The starting design was a 119-residue nanobody directed at a protease inhibitor I42 family protein from Micrococcaceae, or possibly one domain of it. Every structure and outcome described here was computed, and none was measured.

Target sequence: MINVVAGEMFTVDFRATPSTGYQWSVTGIPDAVELVENRFVPDGPAADPAPRAGAGGTHTFTFLANHNGRIVLHFELKRVWEETGIDHRDVAVTIG

Starting nanobody: QVQLVESGGGLVQAGGSLRLSCTASGRTSSNYNMAWFRQAPGKEREFLATVLWIGDSTYYMDSVKGRFTISRDKGKNTVYLQMDSLKPEDTAVYYCTAAPVGINKFSYWGQGTQVTVSS

Predicted structure:
């Protein structure tokens, strides 16, 4: 459950290993919010080793809350070239 | 918005090679997974190959694995499809497409380039 005020931004974060082709995505964004950014940030090494294929990181979705209300954001883990996902997450958001 | 333009199609003899290019313009600094599809006459559009933004990982359909190579030059906003050992059944319109990372949908499509492989 996320609580936010209209006019403010909020984020939803996922762990990801995008070199496998599986990525989280949001499906069907309600009018009350707007997706303003999505970024993948690879895990930073504590000691500066070179990035490697298969490395994990954090995928952050940033939304702007436009209107008061209650919504559910639906996220799916899938490969973009495949029809069926392998996981899903629902995130309830109250904008007030 | 992103516009995609394919080039490099044409007529080639079986066993030959072609290199397709797809240049992106507009909002091109974003993270995109890029792919090639093709559509032969009377058939549905089929996925061929993709290059992912993260790690430049590549995936291929079995029908083209070992013959086709997808690659990307991020500095030129260009993705390539090197096609070797071409067969008549590779005859199709080839489409470049882009999916923003985090949106599992190919949102942008080029107009296509014709590839014809004669026996």
């Amino acid at each position: 459950m996320i609580n936010v005020v209209a006019g403010e931004m909020f984020t939803v974060d996922f762990r990801a290993t995008p070199s496998t082709g599986y990525q989280w995505s949001v499906t069907g964004i309600p009018d009350a919010v707007e997706l303003v950014e999505n970024r993948f940030v690879p895990d930073g090494p504590a000691a500066d080793p070179a990035p490697r294929a298969g490395a994990g990181g954090t995928h952050t979705f940033t939304f702007l809350a436009n209107h008061n209300g209650r919504i559910v954001l639906h996220f799916e883990l899938k490969r973009v070239w495949e029809e069926t996902g392998i996981d899903h997450r629902d995130v309830a958001v109250t904008i007030g | 918005q992103v516009q995609l333009v394919e080039s490099g199609g044409g007529l080639v003899q079986a066993g030959g090679s072609l290199r397709l290019s797809c240049t992106a313009s507009g909002r091109t600094s974003s993270n995109y997974n890029m792919a090639w599809f093709r559509q032969a006459p009377g058939k549905e559009r089929e996925f061929l190959a993709t290059v992912l933004w993260i790690g430049d990982s590549t995936y291929y359909m079995d029908s083209v694995k070992g013959r086709f190579t997808i690659s990307r030059d991020k500095g030129k906003n260009t993705v390539y499809l090197q096609m070797d050992s071409l067969k008549p059944e590779d005859t199709a319109v080839y489409y470049c497409t882009a999916a923003p990372v985090g949106i599992n949908k190919f949102s942008y499509w080029g107009q296509g380039t014709q590839v014809t492989v004669s026996s």

Residues are numbered sequentially along each chain, without an antibody scheme. The nanobody surrounded the target's Trp81 with framework Phe47, CDR2 residues Thr50, Leu52 and Tyr59, and CDR3 residue Phe106. CDR2 also reached the target's Pro18 to Thr20 and Phe40, while CDR3 hydrogen-bonded to its Gln23, Asn38 and Lys78. All mutations were in the nanobody, and each round was compared with the parent sequence, the best design so far.

The first round combined Leu52Ile, Ile103Ala and Asn104Leu. Leu52 had rested on the target's Ser19 and Trp81, Ile103 had grazed Ser25, and Asn104 had bonded to the backbones of Gln23 and Lys78. The mutations were predicted to be tolerated, without gain, so the parent stayed. Ile52 met the target's Gly21 and Trp81, while Ala103 and Leu104 made backbone bonds to Ser25 and Lys78, perhaps offsetting the lost asparagine bonds.

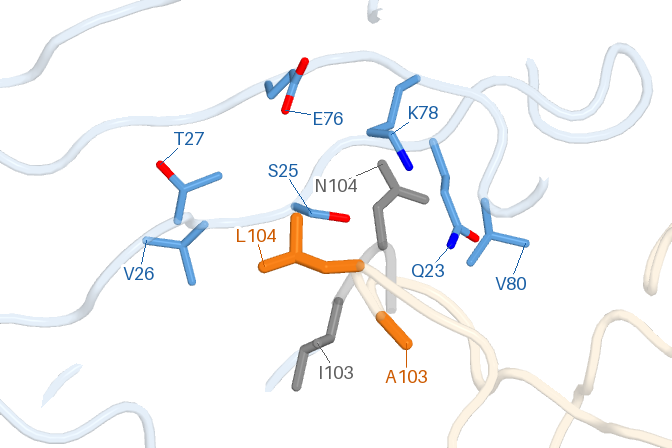
Asn104Leu and Ile103Ala near the target's Gln23, Ser25 and Lys78, with old side chains gray, new ones orange and target residues blue. Throughout, dashed lines are the polar contacts of just the one model drawn; a bond that most other predictions lack is treated as absent in the text.

Leu52Tyr and Val101Arg changed that same leucine and a valine whose backbone bonded to the target's Asn38. The modelled interaction got weaker, with no reliable placement of the nanobody. A rigid ring or a long charged chain may have fitted poorly.

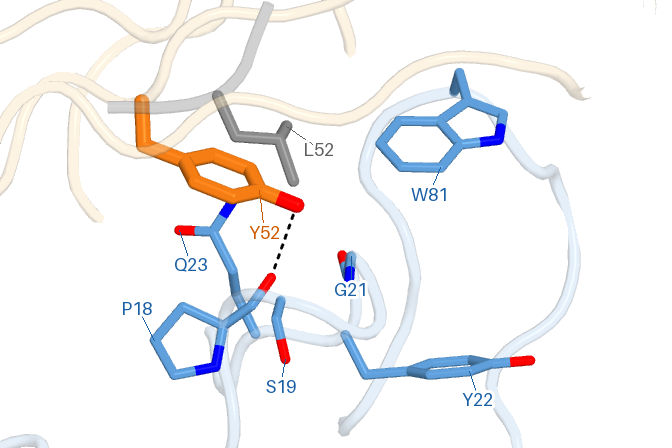
Leu52Tyr beside the target's Ser19, Gly21 and Trp81.

Next came Ile54Asp, Ala99Pro and Asn104Met. Ile54 had leaned on the target's Pro18 and Phe40, Ala99 on Val80, and Asn104 on Gln23, Ser25, Lys78 and Val80. This set was predicted to destabilize the complex, and its pose was uncertain. Putting a charge against two nonpolar rings was one plausible cost.

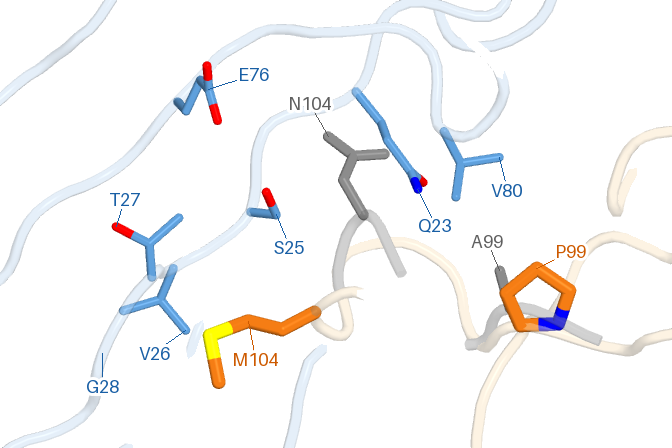
Asn104Met and Ala99Pro, laid onto the parent's pose, near the target's Gln23, Ser25 and Val80.

Val101Ile, Asn104Ser and Lys105Ala altered the residues bonded to the target's Asn38, Gln23 and Lys78, plus a lysine that brushed Val80. By the score, the variant was level with the parent, which was retained. Ile101 lost the Asn38 bond, but Ser104 found one to the target's Ser25, suggesting that a small polar group could substitute there.

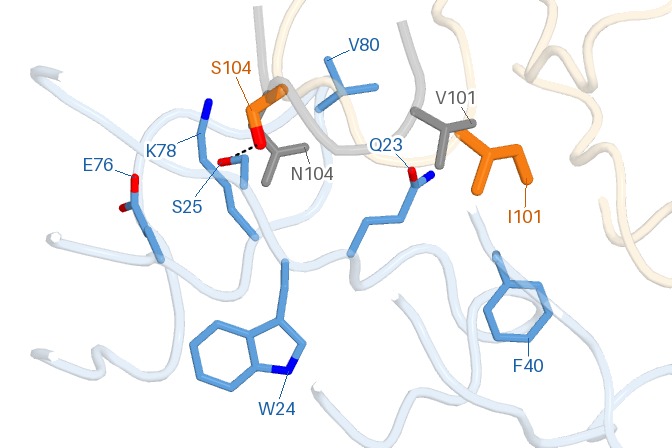
Asn104Ser and Val101Ile near the target's Gln23, Ser25 and Lys78.

Tyr59Arg was paired with Ala99Ser. Tyr59 had bonded to the target's backbone at Ser19 and Thr20 and covered Trp81, while Ala99 touched Val80. The pair was predicted to be damaging and gave no dependable pose. Both mutations put more polar groups beside nonpolar surface, a possible explanation.

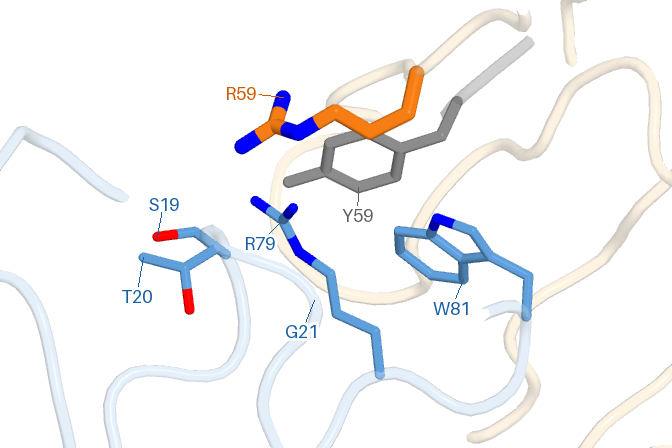
Tyr59Arg beside the target's Ser19, Thr20 and Trp81.

Ala99Val, Gly102Lys and Asn104Tyr enlarged three CDR3 residues: the alanine against the target's Val80, and the glycine and asparagine bonded to its Gln23. The result was inferior by the score. No pose could be trusted, so crowding was only a guess at the cause.

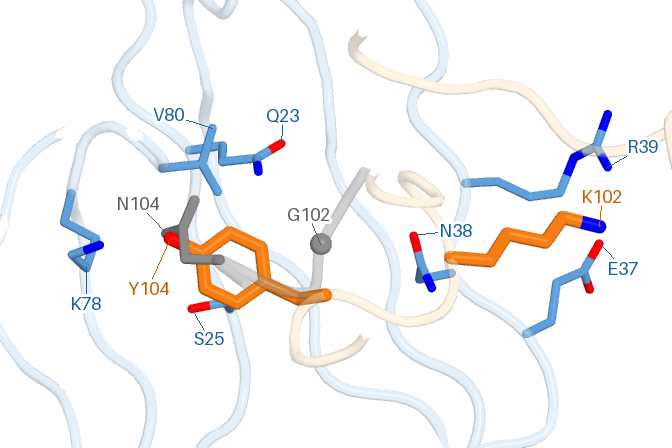
Asn104Tyr and Gly102Lys, laid onto the parent's pose, near the target's Gln23, Asn38 and Lys78.

Leu52Met and Phe106Leu replaced two neighbors of the target's Trp81, which had also touched Ser19 and Val80, respectively. The modelled interaction got much stronger, and this became the parent sequence. Met52 now lay against the target's Gly21 and Gln23, and Leu106 kept only Val80. The nanobody's Asn33 gained a bond to Gln23 as Asn104 lost one, and its Trp53 settled on the target's Asn38 and Arg39. A flexible methionine and a smaller leucine may together have allowed closer seating.

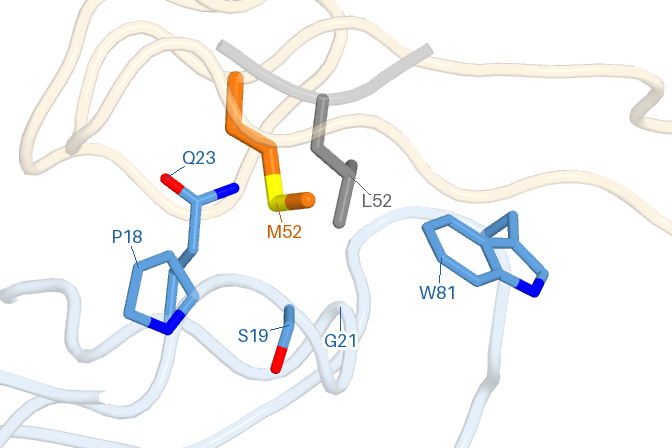
Leu52Met among the target's Ser19, Gly21, Gln23 and Trp81.

Thr58Ile, Gly102Ser and Ile103Asp followed. Thr58 had no lasting contact, Gly102 now paired backbone to backbone with the target's Val26, and Ile103 skimmed the surface nearby. The trio was predicted to be advantageous and was carried forward. Ser102 preserved the pairing, and Asp103 and Asn104 added backbone bonds to the target's Ser25 and Lys78, although Val101 lost its bond to Asn38. Ile58 made no steady contact either, so the gain may have come from a better fit along the target's strand.

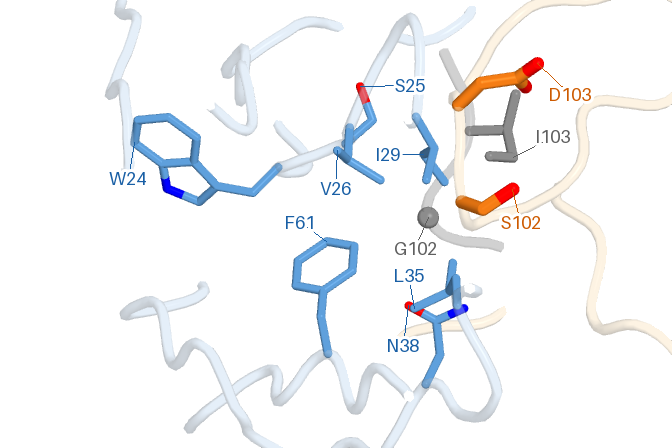
Gly102Ser and Ile103Asp along the target's Ser25 and Val26.

Ser57Ala and Asn104Gln changed a serine bonded to the backbone of the target's Pro18 and an asparagine bonded to Lys78. They were predicted to destabilize the complex. Ala57 touched Pro18 without the bond, and although Gln104 added bonds to the target's Gln23 and Ser25, Asp103 lost its own. The longer amide may have nudged the loop.

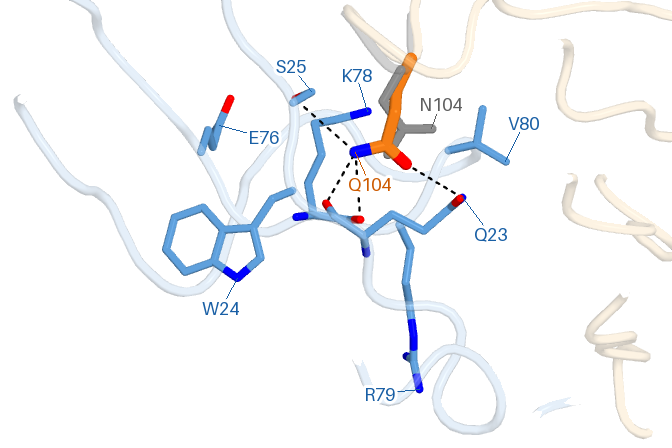
Asn104Gln near the target's Gln23, Ser25 and Lys78.

Thr50Ile and Ser107Thr involved one residue against the target's Trp81 and another with no stable contact. The modelled interaction was essentially unchanged, and neither mutation was kept. Ile50 still met Trp81 and Thr107 stayed free, so the more hydrophobic side chain apparently added little.

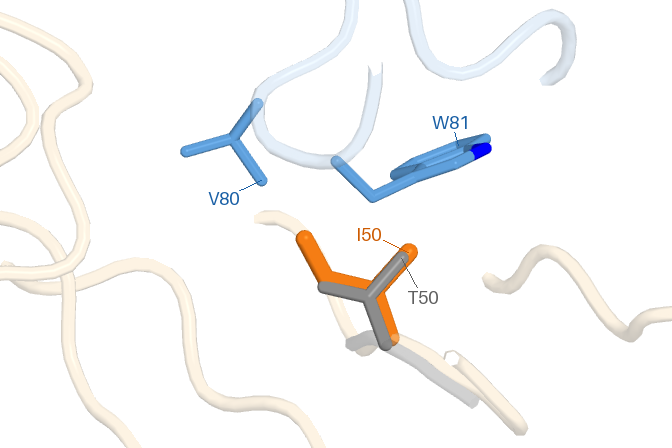
Thr50Ile beside the target's Val80 and Trp81.

Thr50Ile and Ser57Ala then returned alongside Tyr59Trp. Thr50 and Tyr59 had both touched the target's Trp81, and Ser57 had bonded to Pro18. This variant was superior by the score and became the parent sequence. Ile50 and Ala57 kept their partners, minus the serine's bond, while Trp59 spread across the target's Thr20, Arg79 and Trp81. Its broader ring was the likeliest contributor, since the other two mutations had appeared earlier without gain, but it was never tested alone.

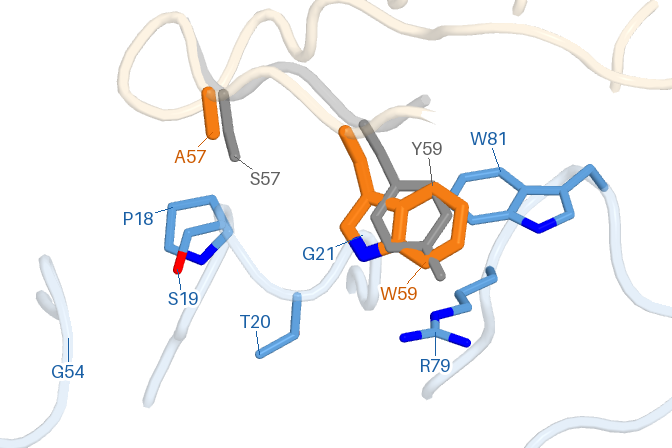
Tyr59Trp and Ser57Ala near the target's Pro18, Thr20, Arg79 and Trp81.

Ser102Pro and Leu106Arg replaced the nanobody's partners for the target's Val26 and Val80. The prediction was severely damaging. Pro102 kept the backbone pairing and added packing on the target's Leu35 and Phe61, but Arg106 made no steady contact, and Val101 and Asn104 lost bonds to Gln23 and Lys78. Losing the nonpolar cover on Val80, or stiffening the loop, could have been responsible.

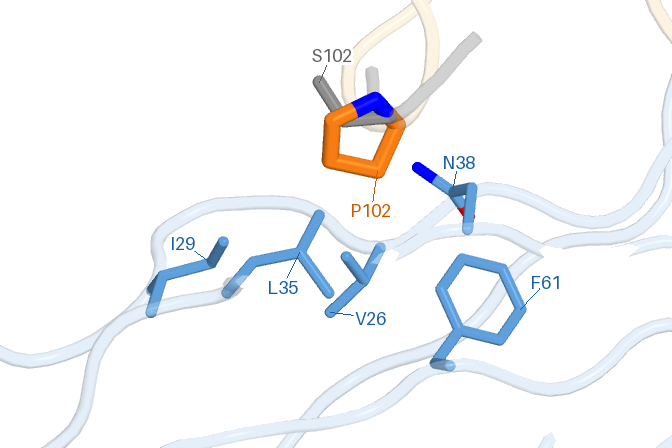
Ser102Pro against the target's Val26, Leu35 and Phe61.

Gly55Ser and Ala57Met enlarged a glycine just reaching the target's Phe40 and an alanine on its Pro18. The modelled interaction got much weaker. Ser55 packed on Phe40 and Met57 on Pro18 and Ser19, yet the nanobody's Trp53 left Asn38 and Arg39, and its Ile54 left Pro18. The added bulk probably displaced CDR2.

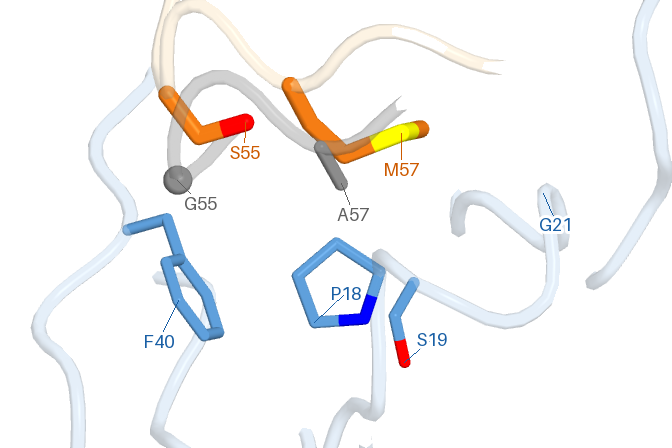
Ala57Met and Gly55Ser near the target's Pro18, Ser19 and Phe40.

Another round brought Asn31Tyr, Val101Thr and Asn104Tyr. Asn31 had grazed the target's Asn38, Val101 had packed on it and bonded to Gln23, and Asn104 had touched Gln23, Lys78 and Val80. The variant was far inferior by the score. Tyr31 found no steady partner, Thr101 bonded to Asn38, and Tyr104 lay on the target's Thr27 and Lys78. Ser102 lost its pairing with Val26, suggesting that CDR3 had shifted.

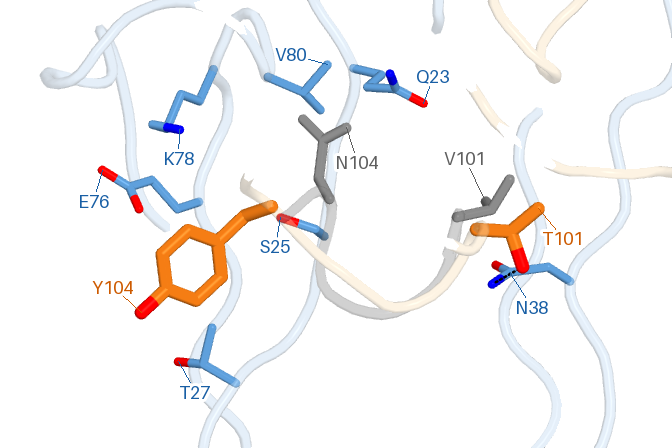
Asn104Tyr and Val101Thr near the target's Thr27, Asn38 and Lys78.

Ile54Thr, Val101Thr and Asp103Gln changed an isoleucine nestled among the target's Pro18, Gln23, Phe40 and His59, the valine on Asn38, and an aspartate only lightly touching Ser25 and Val26. They were predicted to destabilize the complex greatly. Thr54 retained only Pro18 and Phe40. Thr101 bonded to Asn38 and Gln103 to Gln23, but the Val26 pairing vanished again, as did Asn104's bond to Lys78. The new bonds apparently could not compensate.

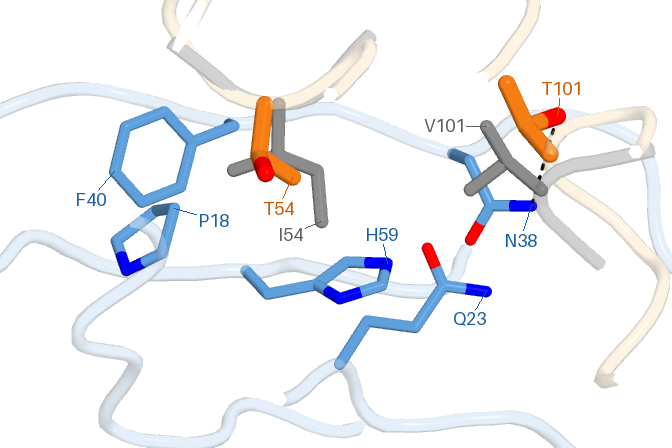
Ile54Thr and Val101Thr among the target's Pro18, Asn38, Phe40 and His59.

Ile58Asp, Val101Leu and Ser102Arg altered a residue without steady contacts and the two bonded to the target's Gln23 and Val26. The modelled interaction weakened sharply. Asp58 only brushed the target's Ser19, Leu101 kept Asn38 but lost the Gln23 bond, and Arg102 gave up the backbone pairing. Larger side chains may have held the loop off the strand.

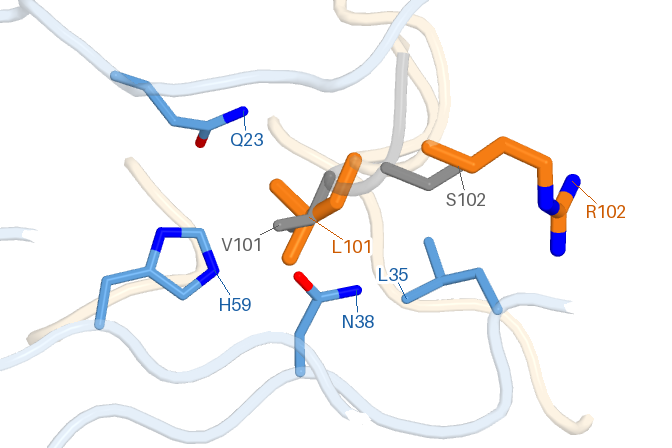
Val101Leu and Ser102Arg near the target's Gln23, Leu35 and Asn38.

The best design overall came from round eleven and carried Thr50Ile, Leu52Met, Ser57Ala, Thr58Ile, Tyr59Trp, Gly102Ser, Ile103Asp and Phe106Leu. It was far superior to the start by the score, with a confidently predicted interface.

Final nanobody: QVQLVESGGGLVQAGGSLRLSCTASGRTSSNYNMAWFRQAPGKEREFLAIVMWIGDAIWYMDSVKGRFTISRDKGKNTVYLQMDSLKPEDTAVYYCTAAPVSDNKLSYWGQGTQVTVSS

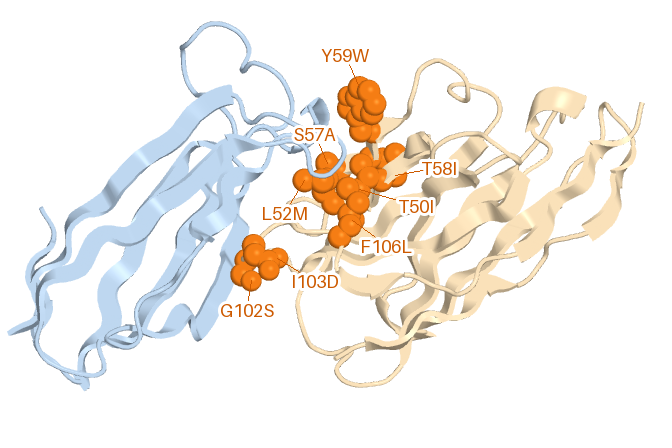
The final complex, with the target pale blue, the nanobody pale orange and side chains that differ from the start as orange spheres.

For this target, the predictions favor nonpolar cover over its Val80 and Trp81, supplied by the nanobody's Phe47, Ile50, Trp59 and Leu106. In CDR2, they favor flexible Met52 against the target's Gly21 and Gln23, Trp53 on Asn38 and Arg39, and Ile54 between Pro18 and Phe40, with small residues at positions 55 and 57. In CDR3, they favor Val101, a small residue at 102 paired with the backbone of the target's Val26, and a compact one such as asparagine at 104.

They argue against charges at nanobody positions 54, 59 and 106, long basic chains or proline at 102, and tyrosine at 52 or 104, though each was tested only alongside other mutations. Above all, they disfavor new contacts gained at the expense of CDR2's packing or CDR3's backbone bonds.